# Reading a nanobody interface with an acyl carrier protein

The target is an acyl carrier protein from Streptomycetaceae: MVDTTDILNTVVAIVEEVLGVAPAEVSAETSFTDDLDVDSLAMVEITVAVEDRFELTIPDDRTAGLRTVGDVVDYLADHRRP

The starting binder is a nanobody: QVQLQESGGGLVQAGGSLRLSCAASGRTDNMRVMAWFRQTPGKEREFVAAIRASSNFTLYADSVKGRLTISRGNAKNTVSLQMNVLKPDDTAVYYCAARAYQPRKYVYYWGQGTQVTVSS

The predicted pose of the binder on its target:
């Protein structure tokens, strides 16, 4: 159960590294397009940063389904498990 | 550090084609995205196209879809921009860019640019 909190904190840190948005402004409910005005290039950049940090690959066709920070966290929780 | 060198720019008539190339050297193992931008005098750099380093996933600005194609080049750590049906409005300095990971931060590296001039 602890892994989901660590995943969220790590994803929030990635968003700060890529977009420059303060962690206090980002939560699991935060939408990349609606709340952070992320364009397609920025979304690819977040995706590759997530892949790099969690040492996994997100299929290019799955990226469109990752609308919120929480969607990313849920994907990682389901796919990071050994 | 990553160094980027563009080539292939020049003068072409409207309706013509050019192929730009960009080669990356230095610490290329942390590169994640390569992209092309362009700039006309007095304006900000405009996104043109991007490709992920680890896949064939590509993005394009709406203004260039169907005419410009980004792809991996023949040599390792290169990308190309095939430019077809060129218009005078495509006249600009074209920059290669790379997004690379450094500790706690992602950074862009930029080439020097290559001039593309499309005559009417």
């Amino acid at each position: 159960m602890v892994d989901t909190t660590d995943i969220l904190n790590t994803v929030v840190a990635i968003v700060e590294e890529v977009l420059g948005v303060a962690p206090a402004e980002v939560s699991a409910e935060t939408s990349f397009t609606d709340d952070l005005d992320v364009d397609s290039l920025a979304m690819v950049e977040i995706t590759v940063a997530v892949e790099d940090r969690f040492e996994l690959t997100i299929p290019d066709d799955r990226t469109a389904g990752l609308r919120t920070v929480g969607d990313v966290v849920d994907y990682l929780a389901d796919h990071r498990r050994p | 550090q990553v160094q980027l060198q563009e080539s292939g720019g020049g003068l072409v008539q409207a309706g013509g084609s050019l192929r730009l190339s960009c080669a990356a050297s230095g610490r290329t193992d942390n590169m994640r995205v390569m992209a092309w931008f362009r700039q006309t005098p007095g304006k900000e750099r405009e996104f043109v196209a991007a490709i992920r380093a680890s896949s064939n996933f590509t993005l394009y600005a709406d203004s260039v879809k169907g005419r410009l194609t980004i792809s991996r080049g023949n040599a390792k750590n290169t990308v190309s921009l095939q430019m077809n049906v060129l218009k005078p409005d495509d006249t600009a300095v074209y920059y290669c860019a790379a997004r690379a990971y450094q500790p706690r931060k992602y950074v862009y590296y930029w080439g020097q640019g290559t001039q593309v001039t499309v005559s009417s």

The target site is largely helical, with hydrophobic Val18, Leu41, Val44, Val48 and Ala49 alongside acidic Glu45, Glu51, Asp52 and Asp60. Nanobody residues are numbered sequentially, not by an antibody scheme.

All structures and binding changes here are computed predictions, not observations. Each trial edits the current lead and is compared with it. The starting design has no reliable pose, so its contacts cannot be assigned.

## Across the binder's loops

Trial 1. What does methionine in place of Ala50, in CDR2, do?

Prediction: Binding is essentially unchanged. The longer side chain leaves the pose uncertain and is not kept.

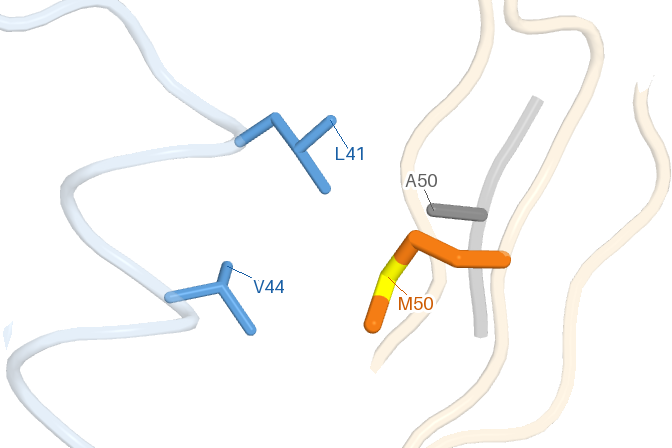
Methionine in place of Ala50 (old side chain gray, new orange), with target Leu41 and Val44 in blue. In every panel, a dashed line is a polar contact in that particular model; some don't hold up in repeat predictions, and the text doesn't count them.

Trial 2. How do methionine in place of Phe57 (CDR2) and lysine in place of Arg104 (CDR3) fare together?

Prediction: The pair ranks about level and is dropped. Hydrophobicity and charge are preserved, but the placement remains unresolved.

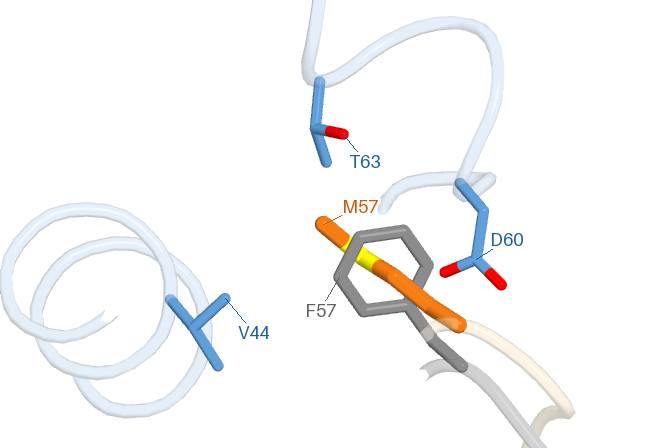
Methionine in place of Phe57, with target Val44, Asp60 and Thr63.

Trial 3. What follows from threonine in place of Tyr101 and leucine in place of Tyr108, both in CDR3?

Prediction: The design ranks lower. Two aromatic rings go at once, and without a dependable pose neither loss can be singled out.

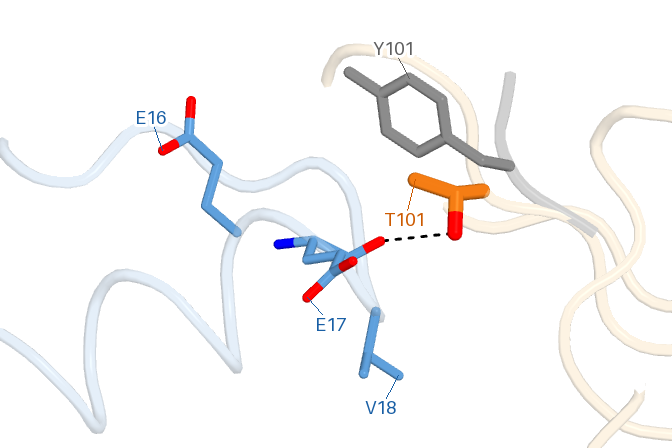
Threonine in place of Tyr101, the old binder overlaid on the new pose, with target Glu16, Glu17 and Val18.

## CDR2 position 52 and CDR3 position 99

Trial 4. How does glutamine in place of Arg52 compare?

Prediction: It ranks worse, still without a settled pose. Removing a positive charge may be costly against an acidic target.

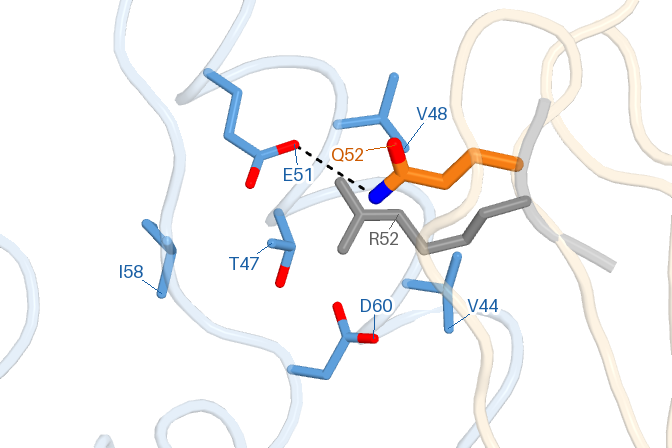
Glutamine in place of Arg52, with target Val44, Val48, Glu51 and Asp60.

Trial 5. What about tryptophan in place of Val33 (CDR1) with lysine in place of Arg99 (CDR3)?

Prediction: Predicted binding is reduced. Tryptophan may be too bulky, but the pose is uncertain and either edit could be responsible.

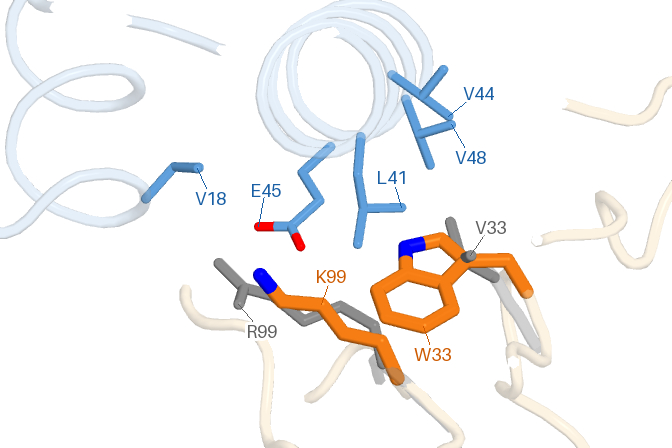
Tryptophan in place of Val33 and lysine in place of Arg99, with target Leu41, Val44, Glu45 and Val48.

Trial 6. What happens with tryptophan in place of Arg52?

Prediction: This ranks lower and gives no trustworthy pose. Like glutamine, tryptophan removes the charge, a plausible shared cause.

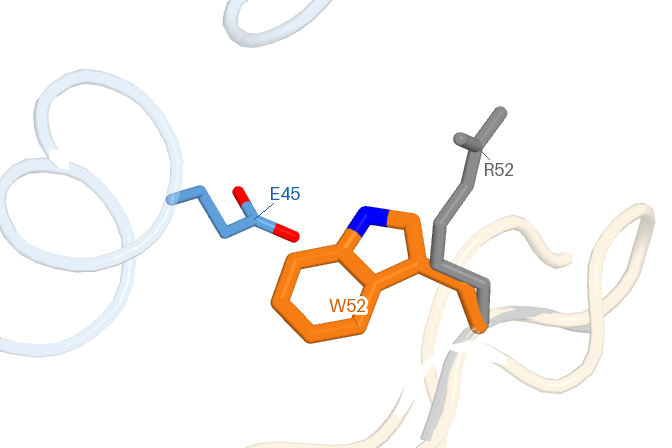
Tryptophan in place of Arg52, the old binder overlaid on the new pose, with target Glu45.

Trial 7. Where do glutamine in place of Ala50 and serine in place of Arg99 leave the design?

Prediction: It ranks much as before, with no clear contacts to interpret. The starting design remains the current lead.

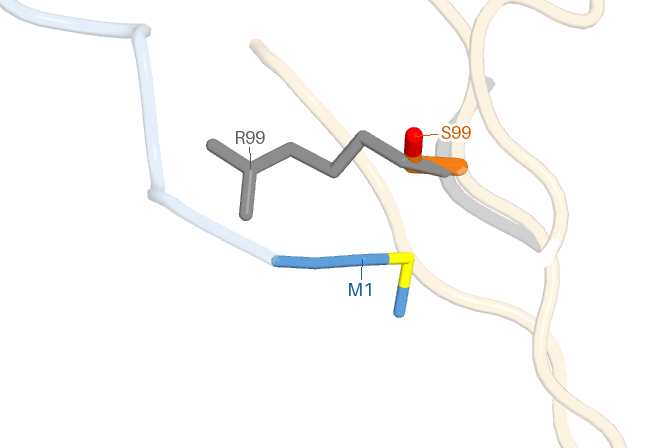
Serine in place of Arg99, the old binder overlaid on the new pose, with target Met1.

Trial 8. What does lysine in place of Arg52 do?

Prediction: The design ranks higher and becomes the current lead, now with a credible pose. Lys52 lies against target Val44 and Val48 and forms salt bridges with Glu51 and Asp60. Charge alone cannot explain this, since arginine is also positive. Lysine's slimmer tip may fit better between the acids while its carbon chain covers the valines.

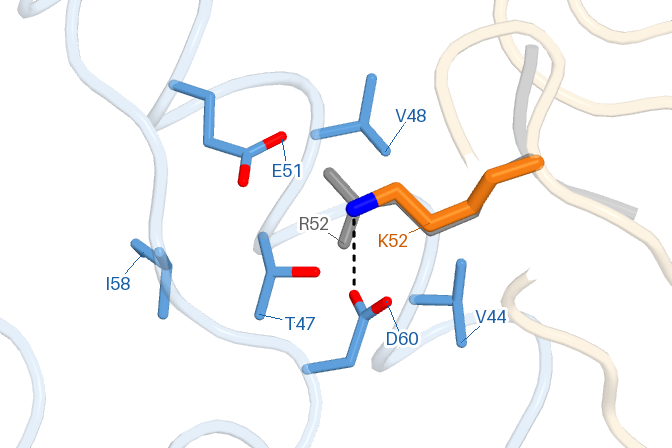
Lysine in place of Arg52, with target Val44, Val48, Glu51 and Asp60.

## CDR3 along the target's helices

Trial 9. The binder's Arg104 only grazes target Glu17. What does valine in place of Arg104 change?

Prediction: Binding is about the same, and the edit is set aside. Val104 brushes Glu17 and Arg53, which suggests a peripheral position. Elsewhere, binder Leu59 meets Val44 and the Tyr106 backbone hydrogen-bonds to Glu17, without evident benefit.

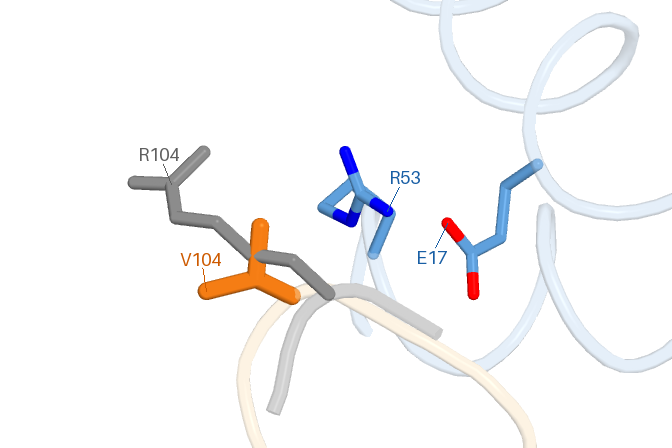
Valine in place of Arg104, with target Glu17 and Arg53.

Trial 10. Binder Phe57 rests on target Val44 and Asp60, while Tyr106 covers Val18 and Ala49 and hydrogen-bonds to Asp52. How do valine in place of Phe57 and arginine in place of Tyr106 fare?

Prediction: The pair ranks worse, and the pose becomes unreliable. Lost aromatic packing is a likely cause, though the two edits cannot be separated.

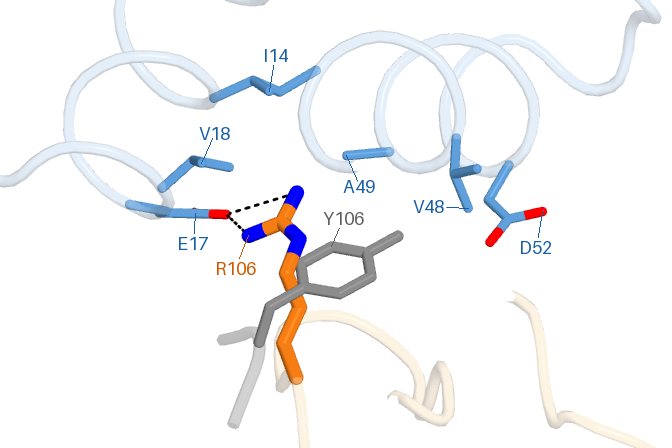
Arginine in place of Tyr106, with target Val18, Ala49 and Asp52.

Trial 11. Binder Arg99 packs against target Glu45, forms a salt bridge with it and hydrogen-bonds to the Val18 backbone. What follows from glutamate in place of Arg99?

Prediction: The ranking hardly moves, and arginine stays. Glu99 still packs against Glu45, despite their like charges. The contacts do not explain this tolerance, but it suggests that the salt bridge contributes little overall.

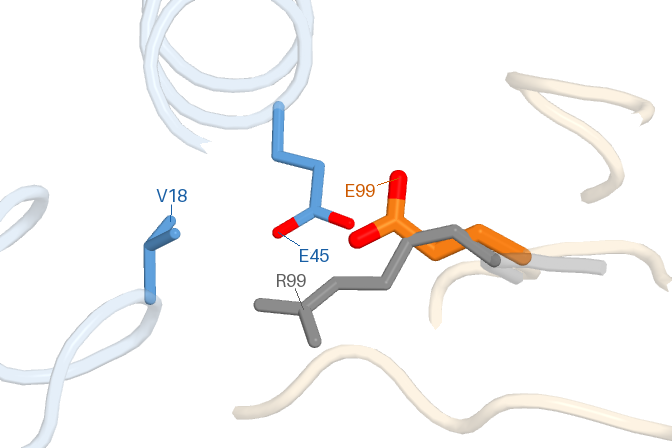
Glutamate in place of Arg99, with target Val18 and Glu45.

Trial 12. Binder Lys105 just reaches target Glu17. What about leucine in place of Lys105?

Prediction: Predicted binding is unchanged, so the current lead stands. Leu105 makes equally little contact, probably why its chemistry hardly matters. Binder Leu59 gains packing on Val44, while Tyr106 loses its hydrogen bond to Asp52.

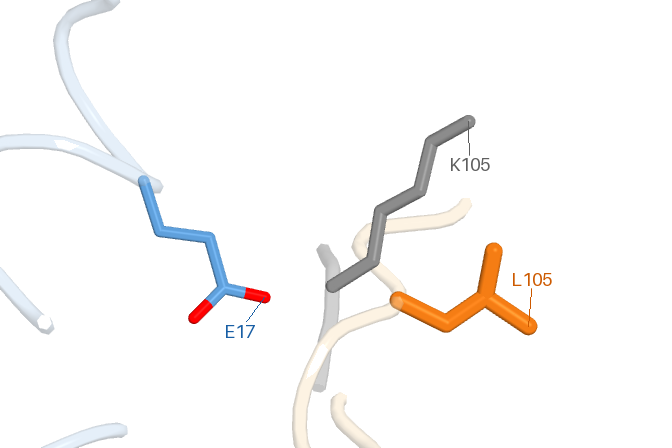
Leucine in place of Lys105, with target Glu17.

## CDR1 and CDR2 around the target's valines

Trial 13. Binder Arg32 lies on target Val48 and Asp52, forming a salt bridge with the latter. Lys52 covers Val44 and Val48 and pairs with Glu51 and Asp60. What do lysine in place of Arg32 and glutamine in place of Lys52 do?

Prediction: The design ranks far lower and no longer has a dependable pose. Glutamine cannot form salt bridges, which fits trial 4, but the shorter side chain at 32 may also contribute.

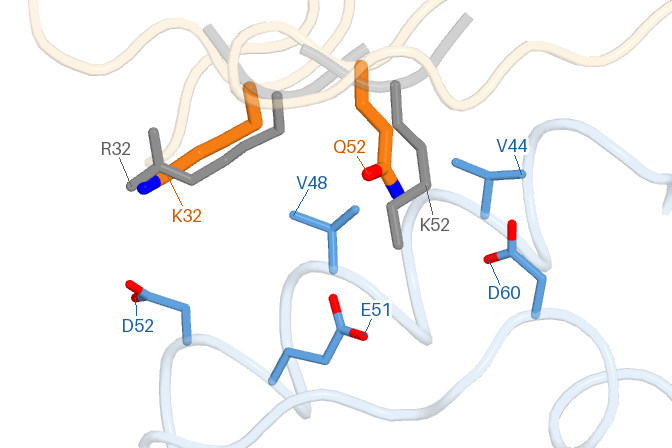
Lysine in place of Arg32 and glutamine in place of Lys52, with target Val48, Glu51, Asp52 and Asp60.

Trial 14. In CDR1, Asp29 has no consistent target contact, and Val33 skims target Leu41, Val44 and Val48. How do phenylalanine in place of Asp29 and isoleucine in place of Val33 compare?

Prediction: Predicted binding is improved, and both edits join the current lead. Ile33 packs against Val44, Glu45 and Val48, so its extra carbon plausibly closes a gap. Phe29 makes no lasting contact, yet it removes a negative charge and may affect the loop, so neither edit earns sole credit.

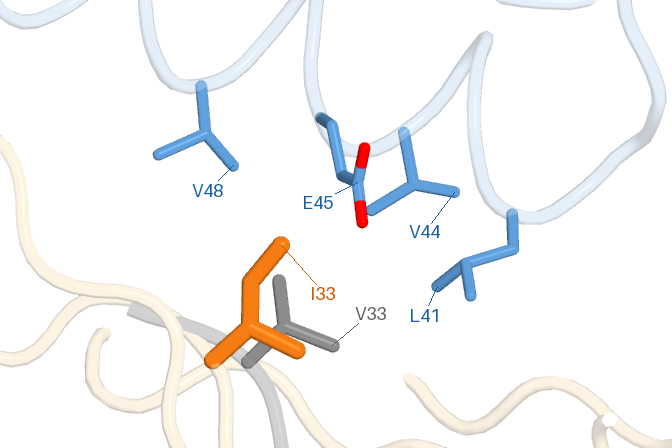
Isoleucine in place of Val33, with target Leu41, Val44, Glu45 and Val48.

## CDR3 near target Glu17 and Glu45

Trial 15. Binder Lys105 still sits at the fringe of target Glu17. What does glutamine in place of Lys105 do?

Prediction: It ranks about equally and is not adopted. Gln105 also makes only glancing contact, again suggesting that this position carries little of the interface.

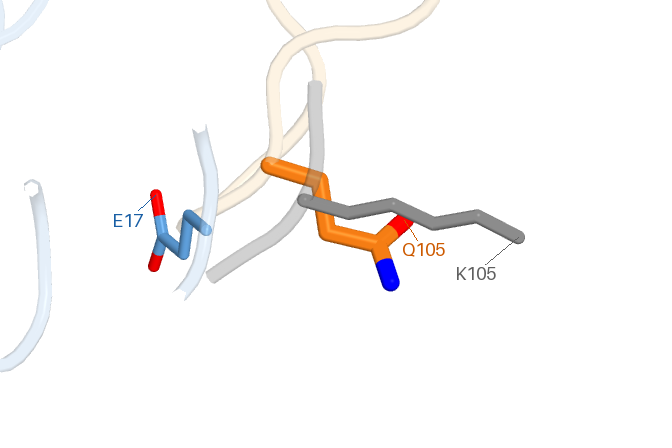
Glutamine in place of Lys105, with target Glu17.

Trial 16. Binder Arg99 packs against target Glu45 and forms a salt bridge with it. What happens with tyrosine in place of Arg99?

Prediction: This ranks far higher and becomes the current lead. Tyr99 packs against both Glu45 and Val48. Binder Arg32 gains a salt bridge to Glu51, while Tyr101 loses its packing on Asp52. Given the indifference to glutamate in trial 11, a broad ring covering the helix probably matters more here than charge.

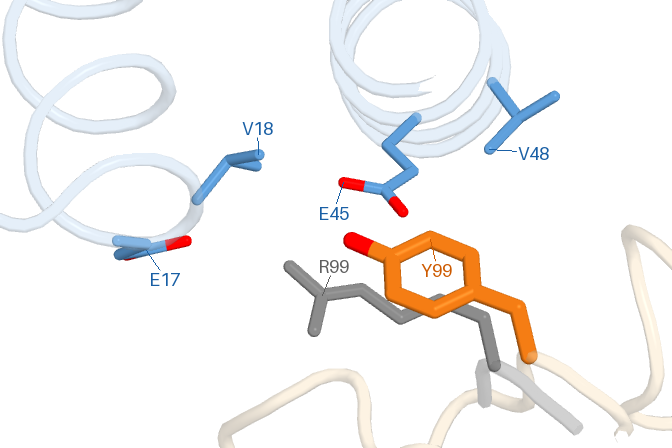
Tyrosine in place of Arg99, with target Val18, Glu45 and Val48.

Trial 17. Binder Tyr106 rests on target Ala49 and hydrogen-bonds to Asp52. What follows from valine in place of Tyr106?

Prediction: Predicted binding is sharply reduced, so tyrosine stays. Val106 packs on Glu17 and Val18 instead, with a backbone hydrogen bond to Glu17. Binder Tyr101 now meets Ala49 and Asp52, and Tyr99 hydrogen-bonds to the Glu45 backbone, but Arg32 loses its bridge to Glu51. These new contacts apparently cannot replace tyrosine's reach, ring and hydroxyl.

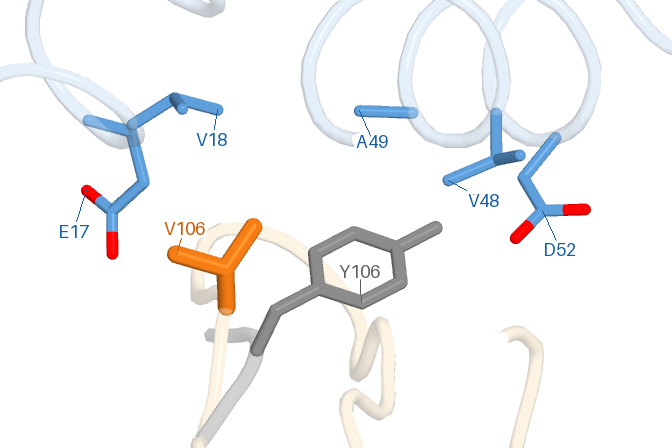
Valine in place of Tyr106, with target Glu17, Val18, Ala49 and Asp52.

## The whole interface

The best design comes from trial 16 and carries Phe29, Ile33, Lys52 and Tyr99. It ranks far above the start, and its modelled interface is moderately confident.

Its sequence is: QVQLQESGGGLVQAGGSLRLSCAASGRTFNMRIMAWFRQTPGKEREFVAAIKASSNFTLYADSVKGRLTISRGNAKNTVSLQMNVLKPDDTAVYYCAAYAYQPRKYVYYWGQGTQVTVSS

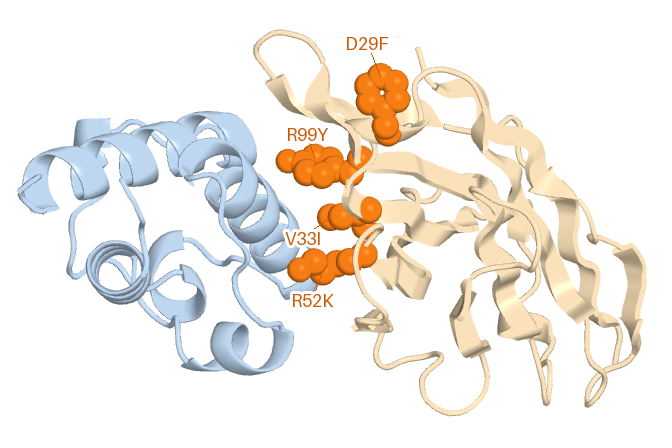
The final complex, with the target pale blue, the binder pale orange and the changed side chains as orange spheres.

The predictions favor covering the target's hydrophobic helix face while pairing with the neighboring acids. Binder Ile33, Phe57 and Leu59 meet target Val44, and Leu59 joins framework Phe37 and Phe47 on Leu41. Lysine is the preferred residue tried at binder position 52, bridging Glu51 and Asp60, while Arg32 pairs with Glu51 and Asp52. Ser55 hydrogen-bonds to Asp60 and Tyr108 to Glu45, though no trial isolates either.

In CDR3, the predictions favor tyrosine at 99, over target Glu45 and Val48, and at 106, reaching Ala49 and Asp52. Positions 104 and 105 tolerate the replacements tried. The changes to avoid are a neutral residue at 52, a small side chain at 106, and the paired removal of rings at 57 and 106 or at 101 and 108.